# Side-chain swaps in a minibinder against a Rheinheimera DUF167 family protein

Target, a DUF167 family protein from Rheinheimera: MLKPLPGGGFELRLYIQPGASRDQLVGLHDGAIKIAIKAPPVDGKANAYLQQLLADWFGVRKNQLQLVRGELNRQKTWHVAPPCQVPPEFSPYLEAL

Starting binder: SNNRKKLSEAELKEMKSIAREFLILSANLGDPEKRIELLLKMASILGSDELAKKAKAARDEYRKTGDAAAFQMRTSQIYQDIADAKNKIQQ

In silico complex, binder last:
């Protein structure tokens, strides 16, 4: 899911599927946003690839993205620092009323 | 309770639109006056004088202190109170 942080920015709860034929926002997986990525299933490469992909999607710099949980797991939590917008593809996952 | 009038579909759609705008502004530490305006609109749709008072108090405290971190936390809590109130009305 995508939710605002009290101090600003967003929290992204993701489930990552590496080794895909294309980068794709797939849908929900157990309360996380499932993202398929082309990067191989090597944790260091997958995290770096994901950081750049998220930066491109959110229109932010890489240093606005911080992996805060799940460095070695497919279930990952990222923080996006402001200023940032919600990409159209992520809009359905912003929990509003 | 169950004998309250629920929000109409149009009111729910309007609430969702206002809430999304508030959340994006809040995440970007955007204009405090606009954030309060959006909270007041949602409180008005809910018919809640109590939530409106909370939003006005947050505005007044921020105007007095300039404490942006406190304002962010307080308005985030008011938003959650709005969500809780909406859920109680709609069950």

All structures and outcomes here are predictions, and none was checked by experiment.

## Trial 1: Ile24Val and Leu29Ala

Ile24Val with Leu29Ala was computed to be unfavorable against the parent, here the starting design. Ile24, in helix 1, had rested on the target's Val86 and Leu94, and loop residue Leu29 on its Gly8. Both swaps trimmed nonpolar surface, which may explain why no reliable pose emerged.

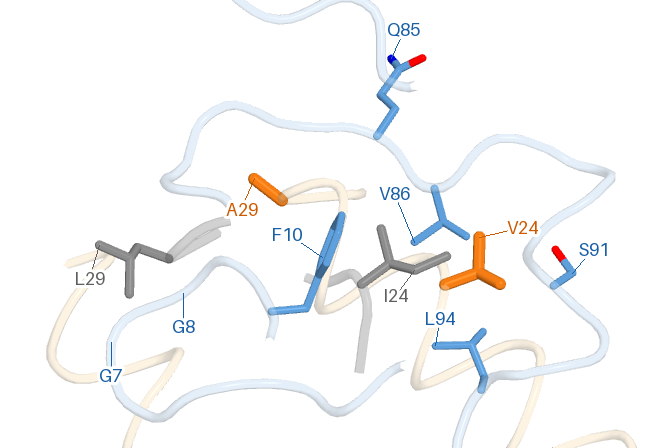
Ile24Val and Leu29Ala near target Gly8, Val86 and Leu94, with old side chains gray, new ones orange and target residues blue. These views use one predicted model apiece and draw its polar contacts as dashes; the text goes by what most predictions agree on, which may be fewer bonds.

## Trial 2: Ala27Gly and Asn28Pro

The loop swaps Ala27Gly and Asn28Pro were computed to be favorable and gave a new parent. The pose shifted. Ala27 had hydrogen-bonded to the target's Gly9 and touched Phe10, whereas Gly27 only grazed its Cys84 and Gln85. Pro28 replaced a hydrogen bond to the target's Cys84 backbone with packing on Pro83 and Cys84. Flexible glycine beside rigid proline may have shaped the loop well enough to offset these losses and that of the binder's Gln72 bond to target Pro6.

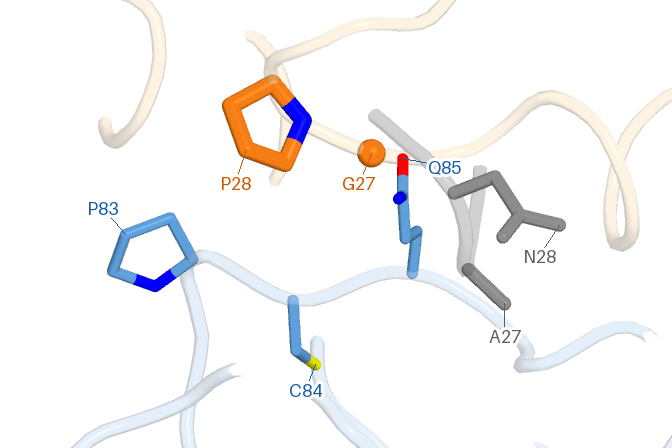
Ala27Gly and Asn28Pro by target Pro83, Cys84 and Gln85, with the old binder overlaid on the new pose.

## Trial 3: Met15Leu and Leu29Gly

Met15Leu with Leu29Gly came out favorable in the computation and was carried forward. In helix 1, Leu15 lay against the target's Leu97 as methionine had. Leu29 had only brushed the target's Gln85, but Gly29 hydrogen-bonded to it through the backbone, a plausible source of the gain.

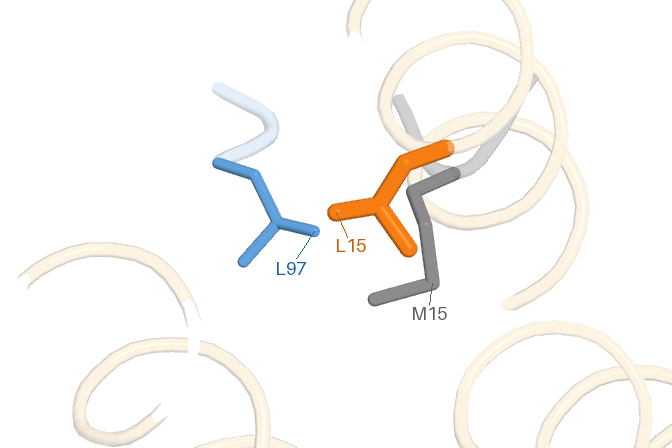
Met15Leu beside target Leu97.

## Trial 4: Leu23Asn and Met42Phe

Leu23Asn and Met42Phe were computed to be strongly unfavorable. No dependable pose remained. Leu23, in helix 1, had nestled among the target's Pro4, Leu94 and Ala96, a nonpolar patch probably ill-suited to an amide. Met42, in helix 2, had scarcely reached target Leu97, though a ring there could have disturbed the binder's own packing.

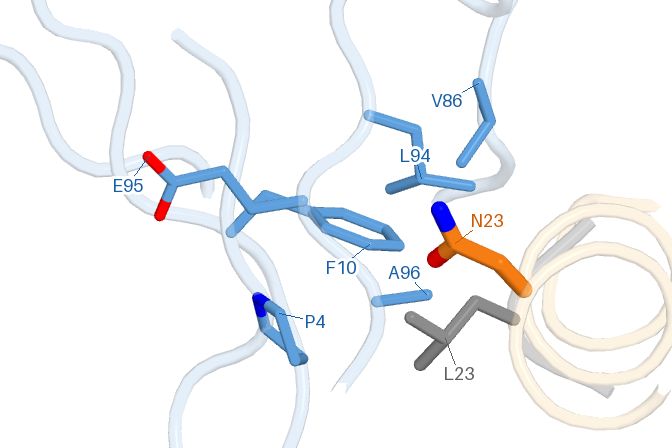
Leu23Asn near target Pro4, Leu94 and Ala96, overlaid on the parent's pose.

## Trial 5: Lys16Tyr and Arg20Ile

In helix 1, Lys16Tyr with Arg20Ile was computed to be unfavorable. Packing increased: Tyr16 and the binder's Ala83 settled on the target's Leu97, and Ile20 on its Leu94 and Ala96. However, Arg20's hydrogen bond to the target's Ser91 backbone disappeared, and nonpolar contact apparently did not replace it.

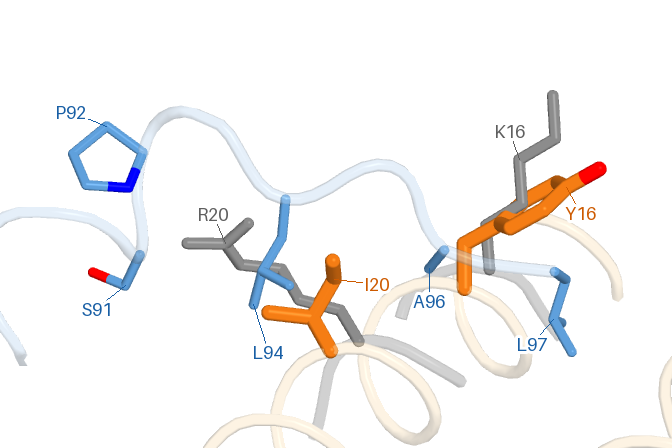
Arg20Ile and Lys16Tyr near target Ser91, Leu94, Ala96 and Leu97.

## Trial 6: Arg20Gly and Ile24Tyr

The computation found Arg20Gly with Ile24Tyr strongly unfavorable, and the complex could not be modelled reliably. Glycine removed the side chain that reached the target's Ser91 and may have loosened helix 1. Tyrosine added bulk where Ile24 had lightly touched target Gln85 and Leu94.

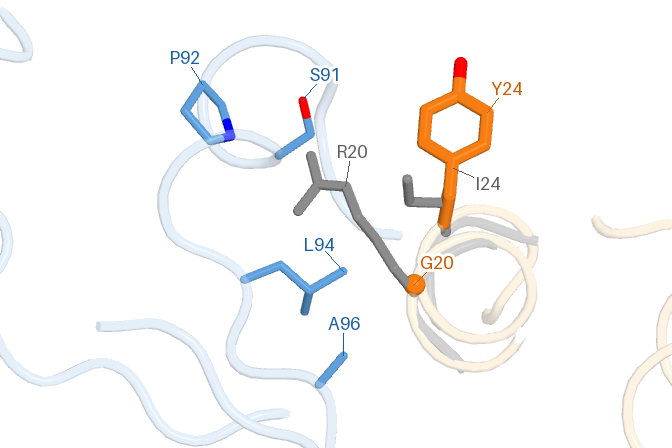
Arg20Gly and Ile24Tyr near target Ser91 and Leu94, overlaid on the parent's pose.

## Trial 7: Arg20Val and Ser76Asn

Arg20Val and Ser76Asn were computed to be unfavorable. Val20 could not bond to the target's Ser91 and only skimmed its Leu94 and Ala96. In helix 4, Asn76 stayed marginal near target Pro6 and Gly8, much like serine. The binder's loop also suffered, as Pro28 left target Pro83 and Gly29 lost its bond to Gln85.

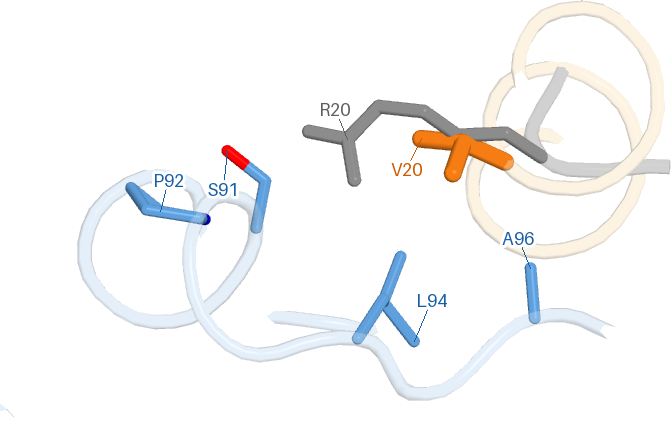
Arg20Val near target Ser91, Leu94 and Ala96.

## Trial 8: Ser26Lys and Gly30Ser

Ser26Lys with Gly30Ser gave an unfavorable computed result. Lys26 leaned on the target's Gln85, which serine had only grazed, while Ser30 made no lasting contact. The binder's Pro28 came off target Cys84 and Gly29 lost its Gln85 bond, suggesting a less suitable loop shape.

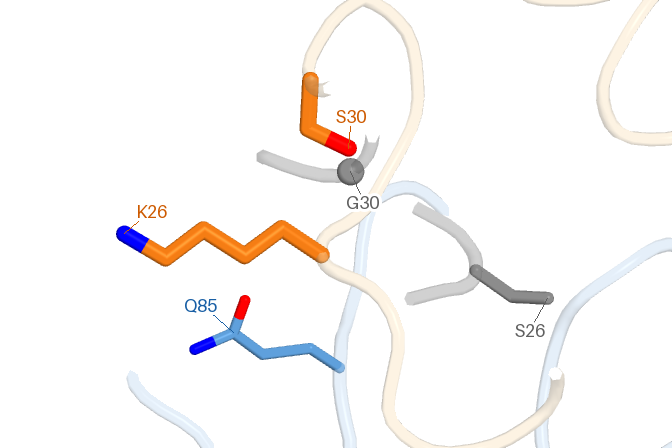
Ser26Lys and Gly30Ser by target Gln85, with the old binder overlaid on the new pose.

## Trial 9: Leu15Met, Tyr79Trp and Lys86Ala

Together, Leu15Met, Tyr79Trp and Lys86Ala were computed to be strongly unfavorable. No credible pose was found. All three positions had bordered the target's Leu97, but Met15 had been tolerated earlier, so the helix 4 swaps were likelier causes. Tyr79 had packed on target Pro4 and Leu97 and bonded to the Leu97 backbone, an arrangement that bulkier tryptophan, lacking the hydroxyl, might not reproduce.

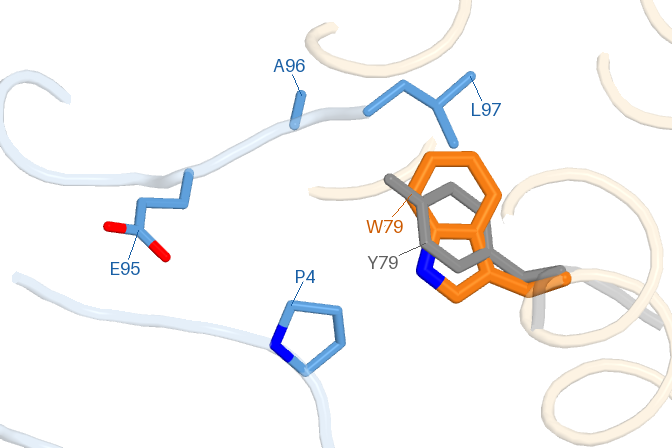
Tyr79Trp near target Pro4 and Leu97, overlaid on the parent's pose.

## Trial 10: Arg20Lys, Gly29Leu and Met73Lys

Arg20Lys, Gly29Leu and Met73Lys were unfavorable in the computation. Lys20 kept the charge but lay on the target's Leu94 without bonding to Ser91, hinting that arginine's reach mattered. Leu29 exchanged the backbone bond to target Gln85 for packing. Position 73, in helix 4, remained peripheral near target Gly7.

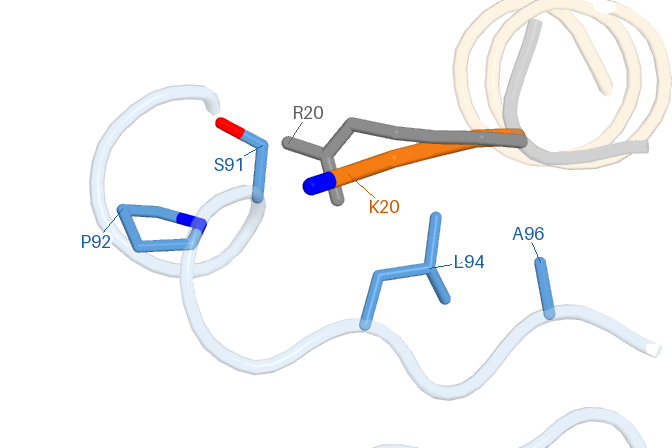
Arg20Lys near target Ser91 and Leu94.

## Trial 11: Leu15Ala, Gly29His and Gln72Thr

Leu15Ala, Gly29His and Gln72Thr were computed to be favorable, and the variant became the parent. In helix 4, Thr72 packed on the target's Pro82, which glutamine had hardly reached. Yet Ala15 drew back from target Leu97, and His29 gave up the bond to Gln85. Threonine against the proline ring may have helped, but the contacts did not fully explain the gain.

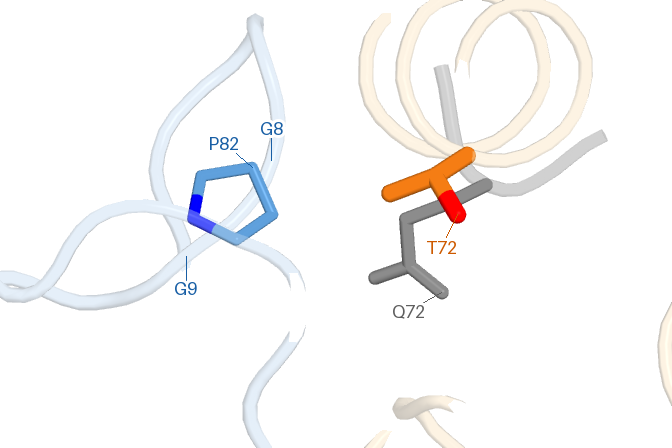
Gln72Thr near target Gly8, Gly9 and Pro82.

## Trial 12: Gln77Met and Gln80Val

In helix 4, Gln77Met with Gln80Val was computed to be strongly unfavorable, leaving no trustworthy pose. Gln77 had shared a backbone-to-backbone hydrogen bond with the target's Pro6, and Gln80 had packed on that proline. Short, branched valine may have lost this packing or strained the helix.

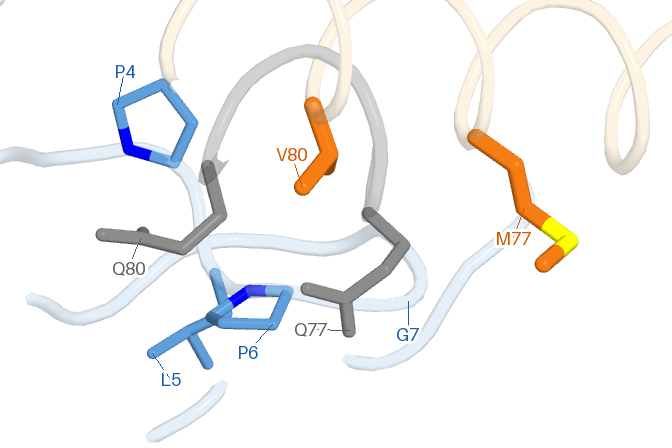
Gln80Val and Gln77Met near target Pro4 through Gly7.

## Trial 13: Leu23Lys and Gly27Thr

Computation rated Leu23Lys with Gly27Thr strongly unfavorable. The pose became uncertain. Lysine brought charge to the target's nonpolar Pro4, Leu94 and Ala96 patch. Gly27 had bonded backbone to backbone with target Cys84 in this parent, and threonine may not have allowed that geometry.

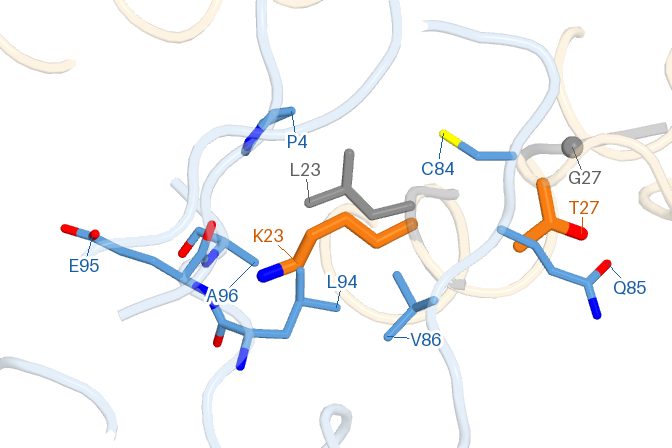
Leu23Lys and Gly27Thr near target Pro4, Cys84 and Leu94, overlaid on the parent's pose.

## Trial 14: Ala15Lys and Met42Glu

Ala15Lys and Met42Glu were computed to be strongly unfavorable, with no reliable placement of the binder. Both original residues had only skirted the target's Leu97, so lost contacts explained little. Charges beside that leucine, or between the binder's helices, may have been costly.

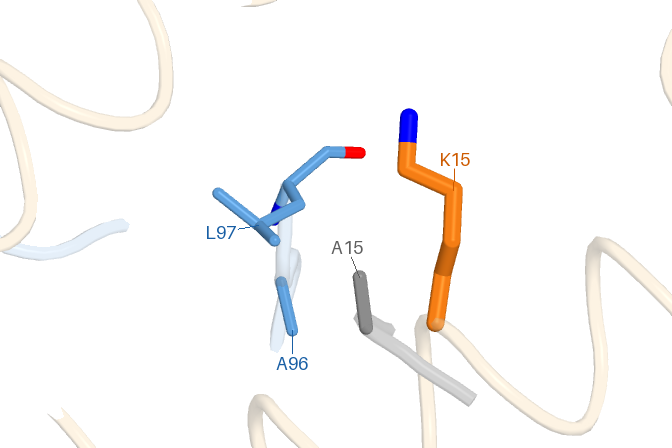
Ala15Lys near target Ala96 and Leu97, overlaid on the parent's pose.

## Trial 15: Ser76Pro and Lys86Ser

Ser76Pro with Lys86Ser had a strongly unfavorable computed effect, and no convincing pose survived. Ser76 had sat lightly against the target's Leu5 through Gly8, and proline could have kinked helix 4 there. Ser86 lacked the long chain that lysine had laid on target Leu97.

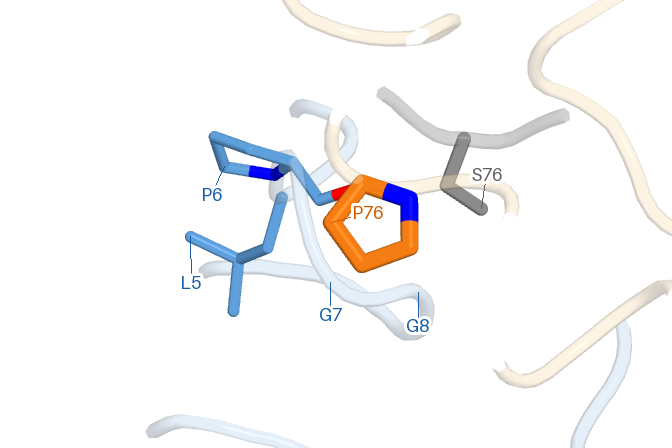
Ser76Pro near target Leu5 through Gly8, overlaid on the parent's pose.

## Trial 16: Met73Asn and Ala83Phe

Met73Asn and Ala83Phe were computed to be strongly unfavorable. The model gave no dependable complex. Met73 had made faint contact with the target's Pro6 and Gly7, and Ala83 with its Leu97. Phenylalanine may have crowded that leucine, though the contacts did not establish a cause.

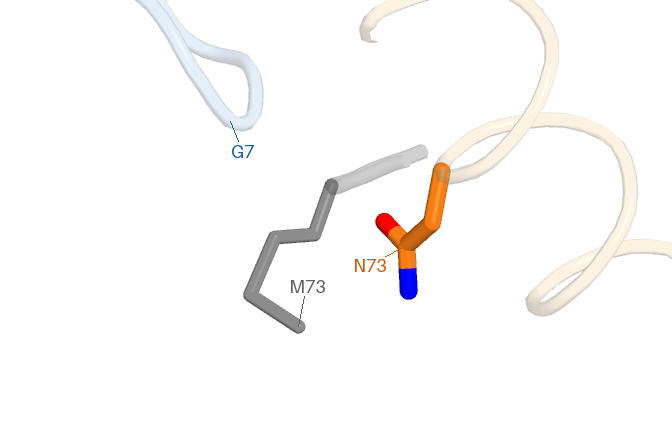
Met73Asn beside target Gly7.

## Trial 17: Ala19Ile and Ser26Ala

For Ala19Ile with Ser26Ala, the computed outcome was strongly unfavorable, without a credible pose. Ala19, in helix 1, had already fitted against the target's Leu97, perhaps leaving no room for isoleucine. Ser26 had only brushed target Phe10 and Cys84, but its hydroxyl might have supported the loop.

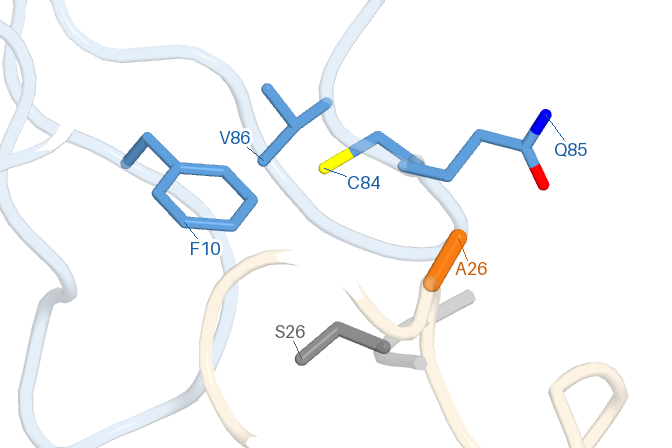
Ser26Ala near target Phe10 and Cys84, overlaid on the parent's pose.

## Trial 18: Ser26Gln and His29Gly

Ser26Gln with His29Gly was computed to be favorable and was kept. Both positions went from glancing contacts to backbone hydrogen bonds with the target's Gln85, and the backbones of the binder's Ile24 and Leu25 joined them. The loop seemed to have closed around that glutamine. The binder's Arg20 lost its bond to the side chain of target Ser91 but kept the one to its backbone.

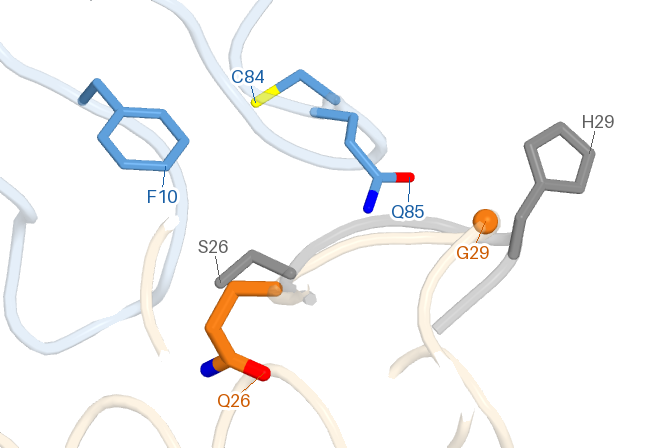
Ser26Gln and His29Gly near target Phe10, Cys84 and Gln85.

## The resulting design

The trial 18 variant was the best overall, with a confidently predicted interface computed to be far more favorable than the start. It carried Met15Ala, Ser26Gln, Ala27Gly, Asn28Pro, Leu29Gly and Gln72Thr.

Final binder: SNNRKKLSEAELKEAKSIAREFLILQGPGGDPEKRIELLLKMASILGSDELAKKAKAARDEYRKTGDAAAFTMRTSQIYQDIADAKNKIQQ

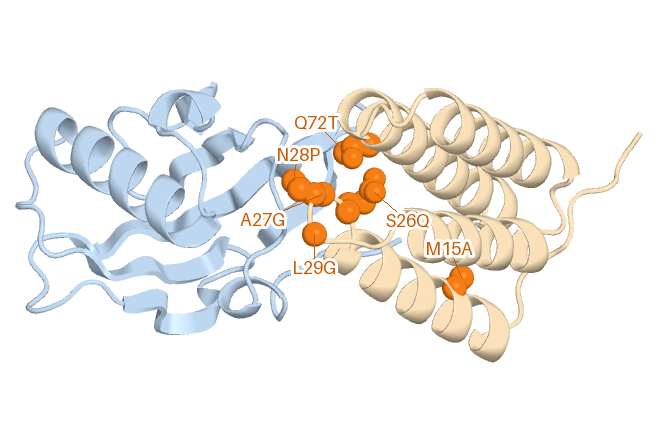
The final complex, with the target pale blue, the binder pale orange and side chains that differ from the start as orange spheres.

## What the target wants

Because swaps were always combined, preferences at single positions remain inferences. The predictions favored nonpolar Leu23 on the target's Pro4, Leu94 and Ala96, with Ile24 alongside and Arg20 reaching the target's Ser91 backbone. Around target Leu97, they favored small Ala19, the ring and hydroxyl of Tyr79, and the long chain of Lys86, supported by Lys16 and Ile82. The binder's Gln77 and Gln80 held target Pro6.

In the binder's loop, the predictions favored Gly27 and Pro28, with the proline on target Pro83 and Cys84. Gln26 with Gly29 let the backbone bond to target Gln85, although histidine was tolerated at 29.

They disfavored variants that replaced Arg20, put polar residues at 23, added bulk at 19 or 83, brought charge to 15 and 42, shortened Lys86 or placed proline within helix 4.